Refining a minibinder against a Hymenobacter N-acetyltransferase

A binding site made largely of loops poses an awkward chemical problem. On this N-acetyltransferase from Hymenobacter, aromatic and aliphatic side chains lie among acids and arginines, so a binder has to cover greasy surface without stranding the charges beside it. All structures and binding outcomes described here came from computation, and none was measured.

Target sequence: MASFVEHQHPQHFRISTDPGQLDVAAIHRYLSQDSYWALNIPRETVERALAHSLNFGLYAPDGRLAGFARIVSDYATFAWLCDVFVLPEFRGQGLSKWLMECVFAHPDLQGLRRKMLATLDAHGLYTQFGFVPLPTPERFLEVRLPNPYGAPTAN

Starting binder: QSFANVEDPEELALLLIEELKKVKGKSPDEIERVIEELLKQMNPAQARYATQILRAFLRDPNIYDLDHQ

Computed backbone of the complex, before any changes:
Amino acid sequence: MASFVEHQHPQHFRISTDPGQLDVAAIHRYLSQDSYWALNIPRETVERALAHSLNFGLYAPDGRLAGFARIVSDYATFAWLCDVFVLPEFRGQGLSKWLMECVFAHPDLQGLRRKMLATLDAHGLYTQFGFVPLPTPERFLEVRLPNPYGAPTAN
Amino acid sequence: QSFANVEDPEELALLLIEELKKVKGKSPDEIERVIEELLKQMNPAQARYATQILRAFLRDPNIYDLDHQ
């Protein structure tokens, strides 16, 4: 069970891993409607994912969700970083970097052999935290469900 | 017909976003022409997913620029 952490920013933004503070509806809305990786994801699927993850909520001064990061980890050897976003109206203020700083500072994510993510652009933000392209990508294999949330295949 | 056999919505979105980044900042008429050409290469199911990506991009051309979050 991961420790709860909370961070405050000088401009009154706040990061918290407290599950009781999560704005599940706002997270689902962004993932299902705007994300390129999770279009049409069902609300129930998001709820199940959140229940099995370490979740970082980024909150604006008025309490609205401003951003999010989800970490799947055994807190011992491996972490997969996913669903990292800052909502459009809050971008351009360094909030993604601050969010990642808080993720990398989390006491239960220290000492892991590997942290991984997939992104359109691995440059800029993530390289600041030591992420690099996989040196031997051919060692990684996947089984994909090709259309988990989408419309039926045309006949 | 680069899209003809793409079954995975995420893969379709990645390909589409790559094309949209090439026209970011161009005139509305030029962007429209590129979008029309891309949609011609898609079947109806693909076009439905592409429309969701396109609406988000047109609302905010920086929505898929992760370095600006």

The 69-residue binder laid its first and third helices over the target's Tyr36, Leu39 and Leu120, while its C-terminal tail ran past the target's Asp121 and Arg91. Below, substituted residues always belong to the binder, and the partners they touch belong to the target.

The first variant carried A56I, in the third helix, where Ala56 only grazed the target's Asp34. A56I was a probable improvement in predicted binding and became the current lead. Ile56 packed against Asp34, suggesting that the larger side chain filled space alanine had left empty. Elsewhere, binder Tyr49 gave up hydrogen bonds to the target's Asn147 and Gly150 and settled against Leu39.

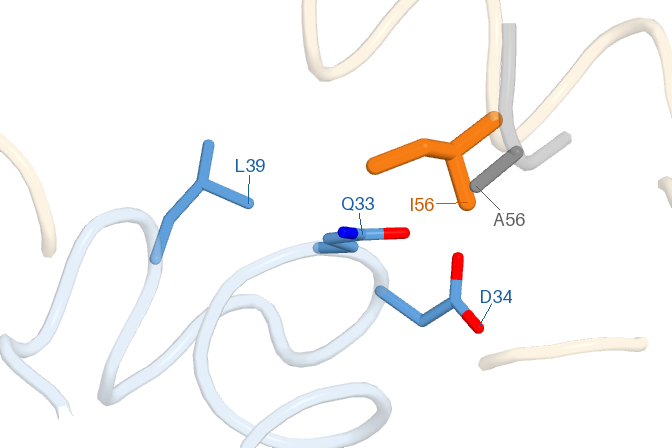
A56I near the target's Gln33, Asp34 and Leu39, with the old side chain gray, the new one orange and target residues blue. Dashes in these pictures mark polar contacts in a single prediction; the description keeps to bonds found in a majority of the models.

Q52V/Y64V/H68D altered the third helix and tail. Gln52 had touched Leu39 and hydrogen-bonded to Asn40, Tyr64 had lain against Ser35 and Tyr36 while bonding to the Asp34 backbone, and His68 had paired backbones with Gly92. The substitutions sharply lowered predicted affinity, and no reliable pose emerged. Valine cannot form side-chain hydrogen bonds, which may have mattered at either position.

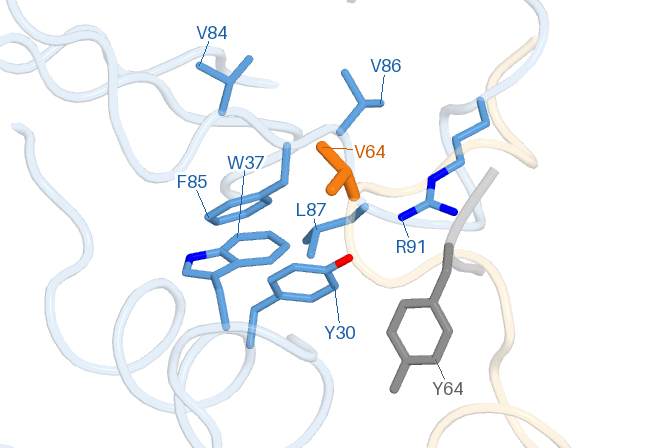
Y64V laid onto the earlier design's pose, with target Tyr30, Trp37, Phe85 and Arg91.

In I53Y/I63Q/L66F, Ile53 had packed on Tyr36 and Leu39, Ile63 on Asp34 with a backbone bond to Arg91, and Leu66 on Asp121. One would expect this variant to bind far more weakly than the current lead. Its placement was uncertain. Crowding at 53 or added polarity at 63 could have been responsible, but simultaneous substitutions cannot be judged separately.

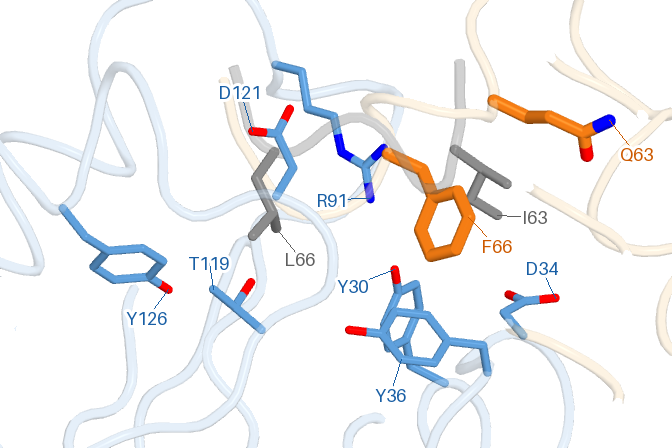
L66F and I63Q laid onto the earlier design's pose, near target Asp34, Tyr36, Arg91 and Asp121.

E10L/Y49V/R59T replaced Glu10, which rested on Trp37, Tyr49, which rested on Leu39, and Arg59, which formed a salt bridge with Asp34. It seemed from the model to leave affinity much lower. No dependable complex was found, perhaps partly because threonine could not supply arginine's charge or reach.

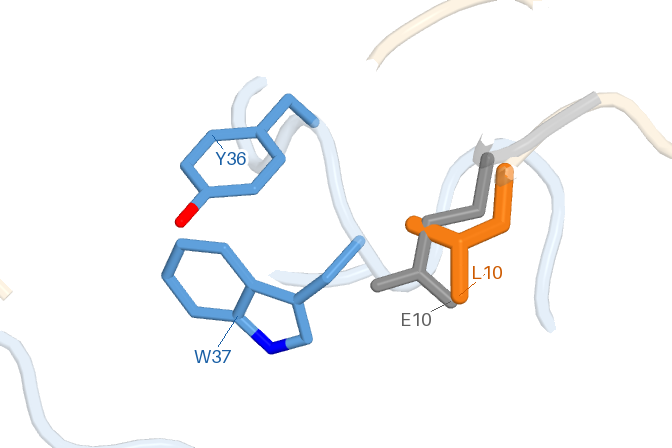
E10L beside the target's Tyr36 and Trp37.

E10D/R48N shortened Glu10, the neighbor of Trp37, and replaced Arg48, which just brushed Pro152. Following these substitutions, the complex showed severely impaired predicted binding and no settled arrangement. Aspartate keeps the charge but offers less carbon to lay against an indole ring, and it is a poorer helix former.

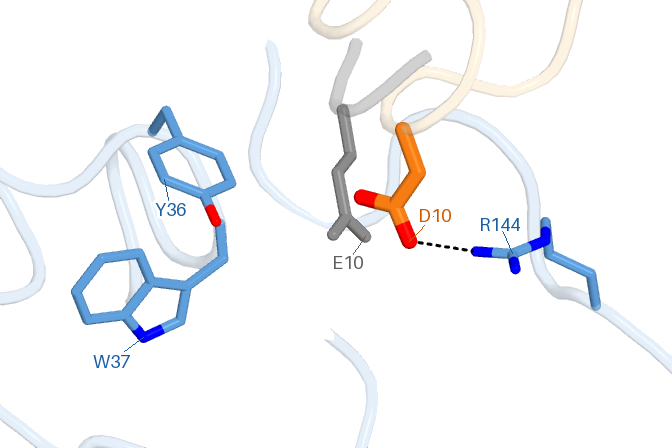
E10D with the target's Tyr36, Trp37 and Arg144.

L14F/I53L exchanged hydrophobic residues around the target's Tyr36. Both had touched that ring, with Leu14 also reaching Leu120 and Ile53 reaching Leu39. The pair was a probable impairment in the model. Leu53 kept the same partners, whereas Phe14 held only Leu120, hinting that a flat ring fitted poorly here.

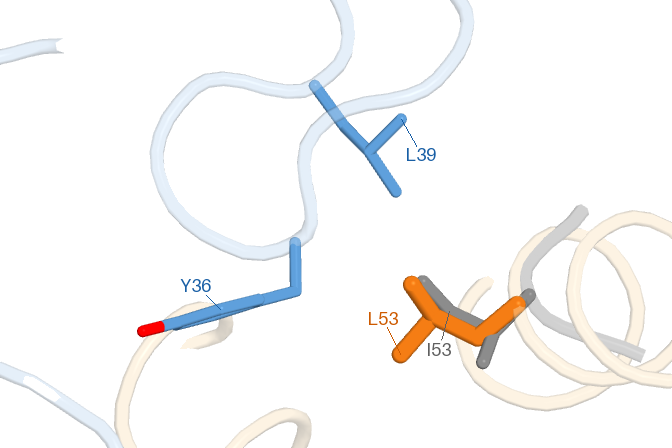
I53L next to the target's Tyr36 and Leu39.

I17V trimmed a first-helix residue that packed on Tyr36 and Leu120. This substitution lowered predicted affinity, and the pose became uncertain. Because it came alone, the loss could be traced to a single methylene group, which presumably helped isoleucine reach the hydrophobic patch.

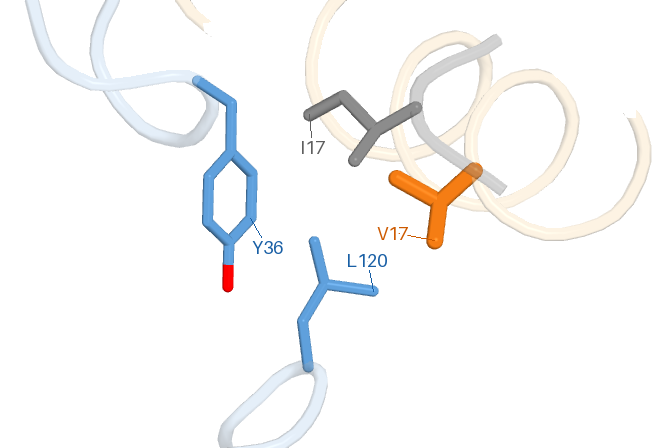
I17V with the target's Tyr36 and Leu120.

E7D/I56F combined Glu7, a loop residue with no steady partner, with Ile56, which lay on Asp34. One would expect this variant to bind much less tightly than the current lead. It could not be placed with confidence. Space that suited isoleucine may have been too tight for phenylalanine, although E7D could also have contributed.

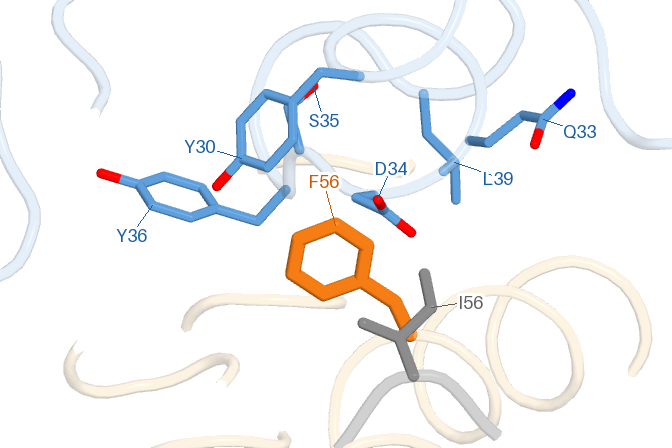
I56F laid onto the earlier design's pose, near target Gln33, Asp34, Tyr36 and Leu39.

E10D/Q69E again shortened the residue on Trp37, and it altered the terminal Gln69, which packed on Val86 and Arg91 and hydrogen-bonded to Val86 and Ser96. Predicted affinity appeared far lower, with no trustworthy pose. Glutamate lacks the amide hydrogens that glutamine can donate to a backbone carbonyl, but E10D was already under suspicion.

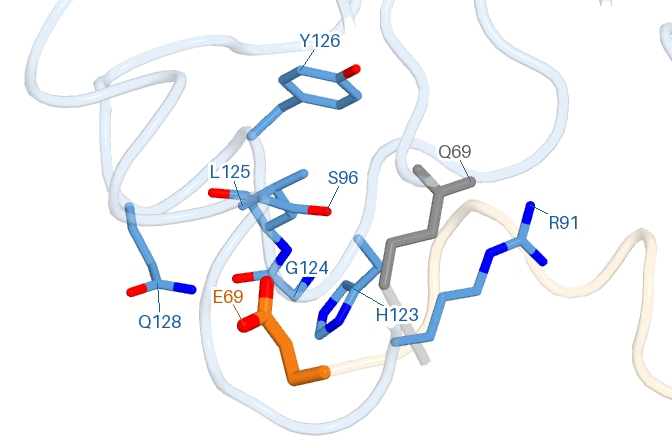
Q69E laid onto the earlier design's pose, with target Arg91, Ser96 and Leu125.

D8E/I53V lengthened Asp8, which formed a salt bridge with Arg144, and shortened Ile53, which lay on Tyr36 and Leu39. Afterward, the modelled complex showed impaired binding and an unresolved pose. Both substitutions preserved chemical character, so side-chain length probably mattered at one position or both.

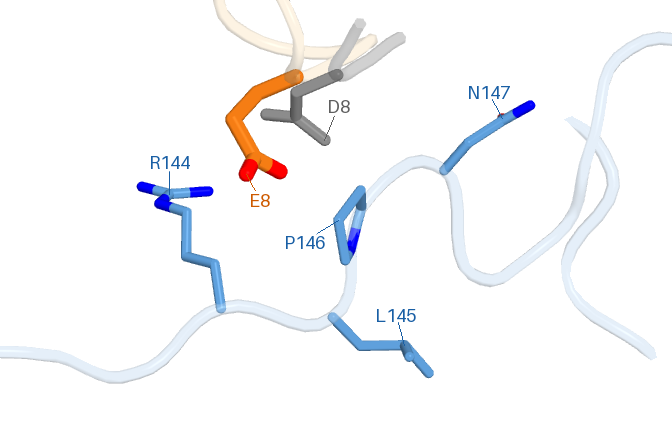
D8E near the target's Arg144, Pro146 and Asn147.

P9N/Y49F/L66F changed Pro9 on Asn147, Tyr49 on Leu39 and Leu66 on Asp121. The combination was a probable gain in computed binding and became the current lead. Asn9 added a backbone hydrogen bond to Asn147, and Phe49 kept Leu39 without needing a hydroxyl. Phe66 spread across Tyr36, Trp37 and Asp121, bonding to the last through its backbone. That aromatic packing was a plausible contributor, and it suggested that the earlier trouble with I53Y/I63Q/L66F lay in the other substitutions.

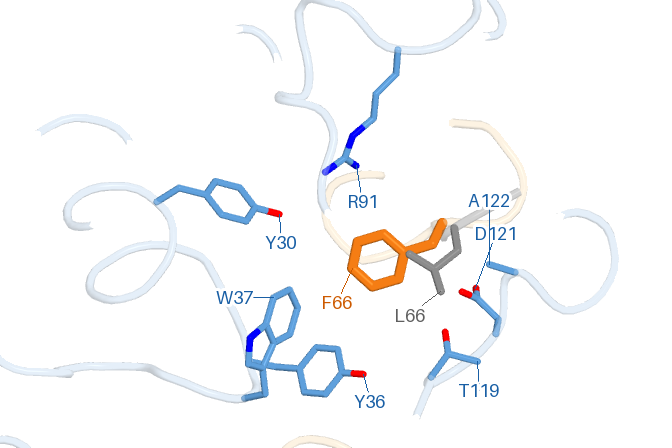
L66F among the target's Tyr36, Trp37 and Asp121.

D67Q neutralized a tail residue that sat close to the like charge of Asp121. The substitution reduced predicted affinity. Gln67 found no steady partner, binder Phe66 lost Tyr36 and Trp37, and binder Gln69 lost its bond to the Val86 backbone. Removing a repulsion apparently did not compensate for a loosened tail.

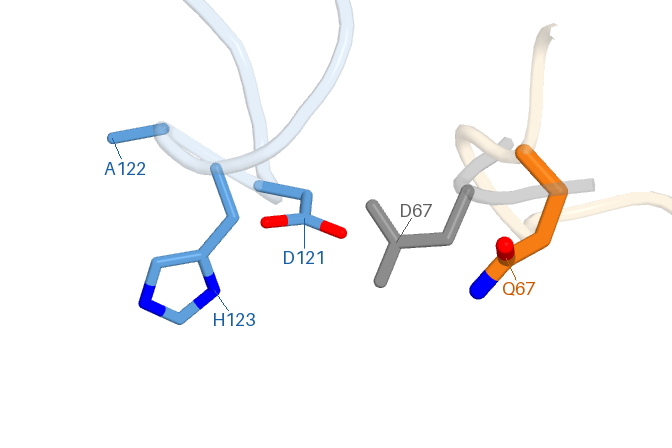
D67Q near the target's Asp121, Ala122 and His123.

R59L/H68A replaced Arg59, the salt-bridge partner of Asp34, and His68, which by now only skimmed Arg91 and Gly92. One would expect the variant to bind more weakly than the current lead. The pose shifted, and Ala68 paired backbones with Asp83 and Val84 while packing on Val84, Leu117 and Tyr126. Leu59 held nothing steadily, and binder Phe66 left Tyr36. The new tail contacts seemingly did not repay those losses.

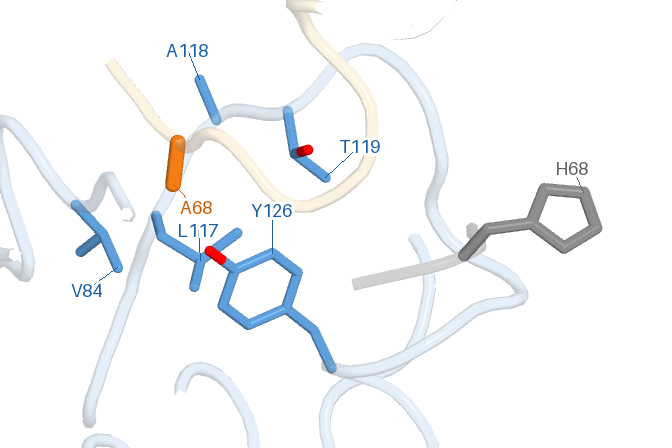
H68A with the old binder laid onto the new pose, near target Val84, Leu117 and Tyr126.

E11D/D67R changed Glu11, which had no steady contact, and returned to Asp67 beside Asp121. The pair seemed to leave modelled affinity higher, and it became the current lead. Asp11 formed a salt bridge with Arg144, and Arg67 packed on Asp121, though without a salt bridge. Unlike glutamine, arginine both removed the like charge and kept contact, but the gain could equally have come from Asp11.

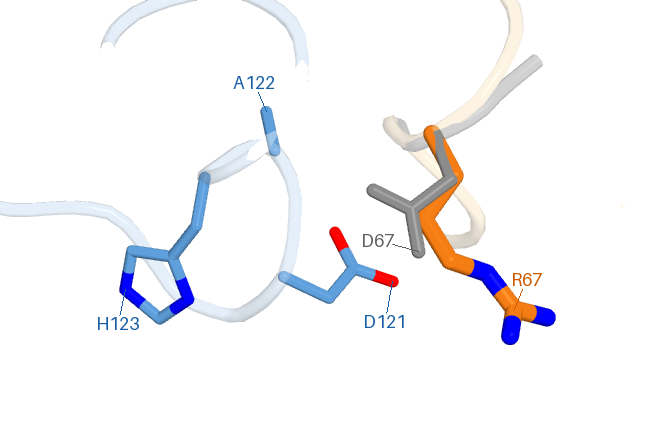
D67R with the target's Asp121, Ala122 and His123.

N9L/D65E/Q69M replaced Asn9 on Asn147, Asp65 near the like-charged Asp121, and Gln69, which lay on Val86 and Arg91 and hydrogen-bonded to Val86 and Ser96. With these substitutions, predicted binding was badly impaired and no credible pose remained. Methionine could not reproduce the amide's hydrogen bonds, and glutamate retained the repulsive charge.

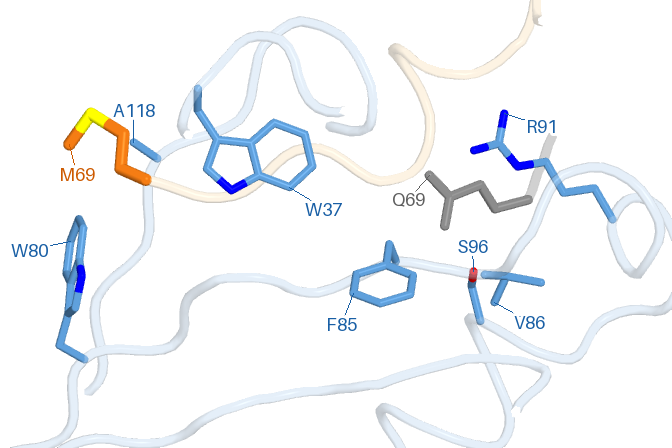
Q69M laid onto the earlier design's pose, near target Phe85, Val86, Arg91 and Ser96.

E7Y/L14I changed Glu7, whose backbone now bonded to Asn147, and Leu14, which packed on Tyr36 and Leu120. It was a probable improvement in the model and became the current lead. Tyr7 lay against Arg144, Ile14 kept both of leucine's partners, and binder Asp8 gained Pro146. An aromatic ring often pairs well with arginine, although a better fit at 14 was also possible.

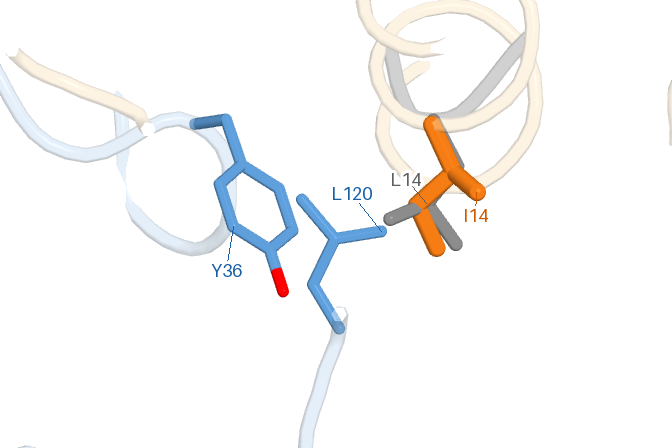
L14I beside the target's Tyr36 and Leu120.

Y7Q/I63W replaced Tyr7 on Arg144 and Ile63, which packed on Asp34 and Pro88 and bonded through its backbone to Arg91. Together they greatly lowered predicted affinity. Gln7 made only a backbone bond to Asn147, and Trp63 traded isoleucine's contacts for a hydrogen bond to the Asp34 backbone. Binder Glu10 and Ala13 also lost Tyr36, so reduced packing was a likely cause.

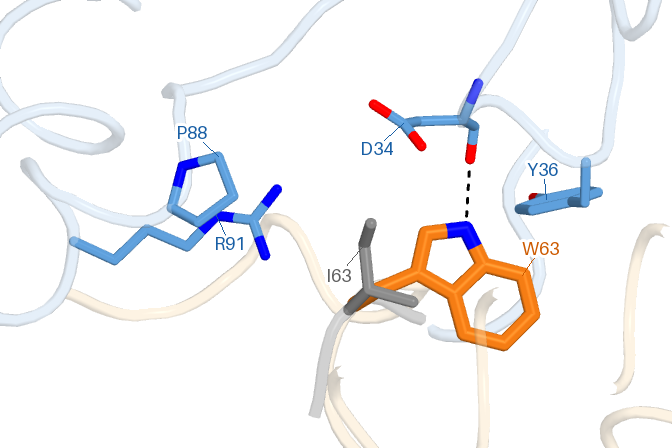
I63W among the target's Asp34, Tyr36, Pro88 and Arg91.

N9S/Y64E/Q69L changed Asn9 on Asn147, Tyr64 on Asp34, Ser35 and Tyr36, and Gln69 on Phe85, Val86, Arg91 and Ser96. One would expect this variant to bind far more weakly than the current lead. In a shifted pose, Ser9 kept a backbone bond to Asn147 and touched Pro152, but Glu64 merely grazed Asp121 and Leu69 had no steady partner. The tail had probably lost its anchors.

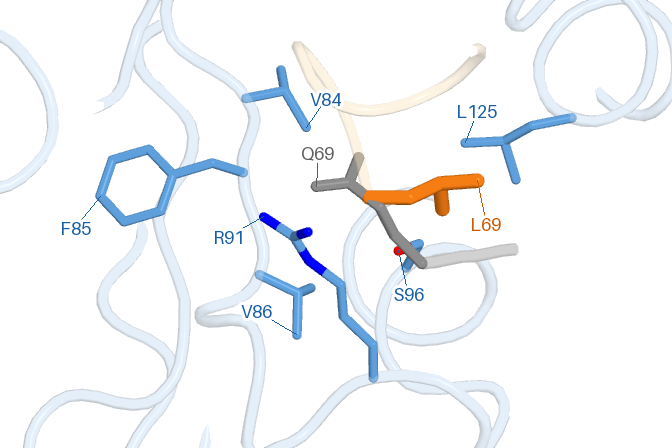
Q69L with the target's Phe85, Val86, Arg91 and Ser96.

The best design overall carried E7Y/P9N/E11D/L14I/Y49F/A56I/L66F/D67R. It was predicted to bind far better than the starting binder, with a confidently modelled interface.

Final binder: QSFANVYDNEDLAILLIEELKKVKGKSPDEIERVIEELLKQMNPAQARFATQILRIFLRDPNIYDFRHQ

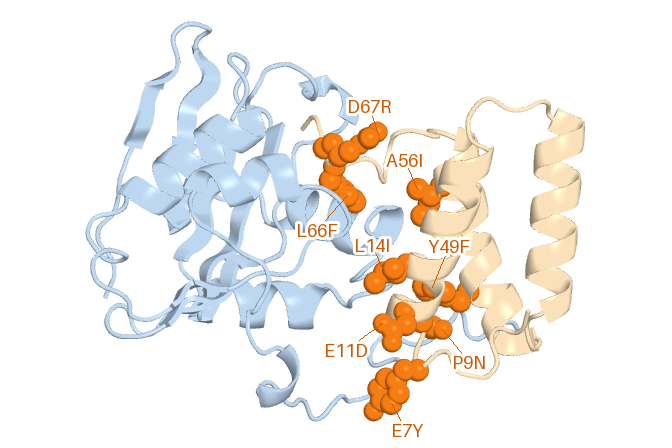
The whole final complex, with the target pale blue, the binder pale orange and side chains that differ from the start as orange spheres.

The predictions favored close hydrophobic cover around the target's Tyr36, Trp37, Leu39 and Leu120, supplied by binder Ile14, Ile17, Ile53, Phe49, Tyr64 and Phe66, with Glu10 alongside. Near the target's Asp34, they favored isoleucines at binder positions 56 and 63 and a salt bridge from Arg59. The target's Arg144 was met by binder Asp8, Asp11 and Tyr7, its Asn147 by Asn9, and its Asp121 by Lys21 and Arg67. Hydrogen-bonding glutamines at 52 and 69 engaged the target's Asn40 and Val86.

The predictions disfavored shortening binder Ile17 or simply neutralizing Asp67. Less certainly, since these substitutions came in groups, they argued against aromatic rings at 14, 53, 56 or 63, and against giving up Glu10, Arg59, Tyr64 or Gln69.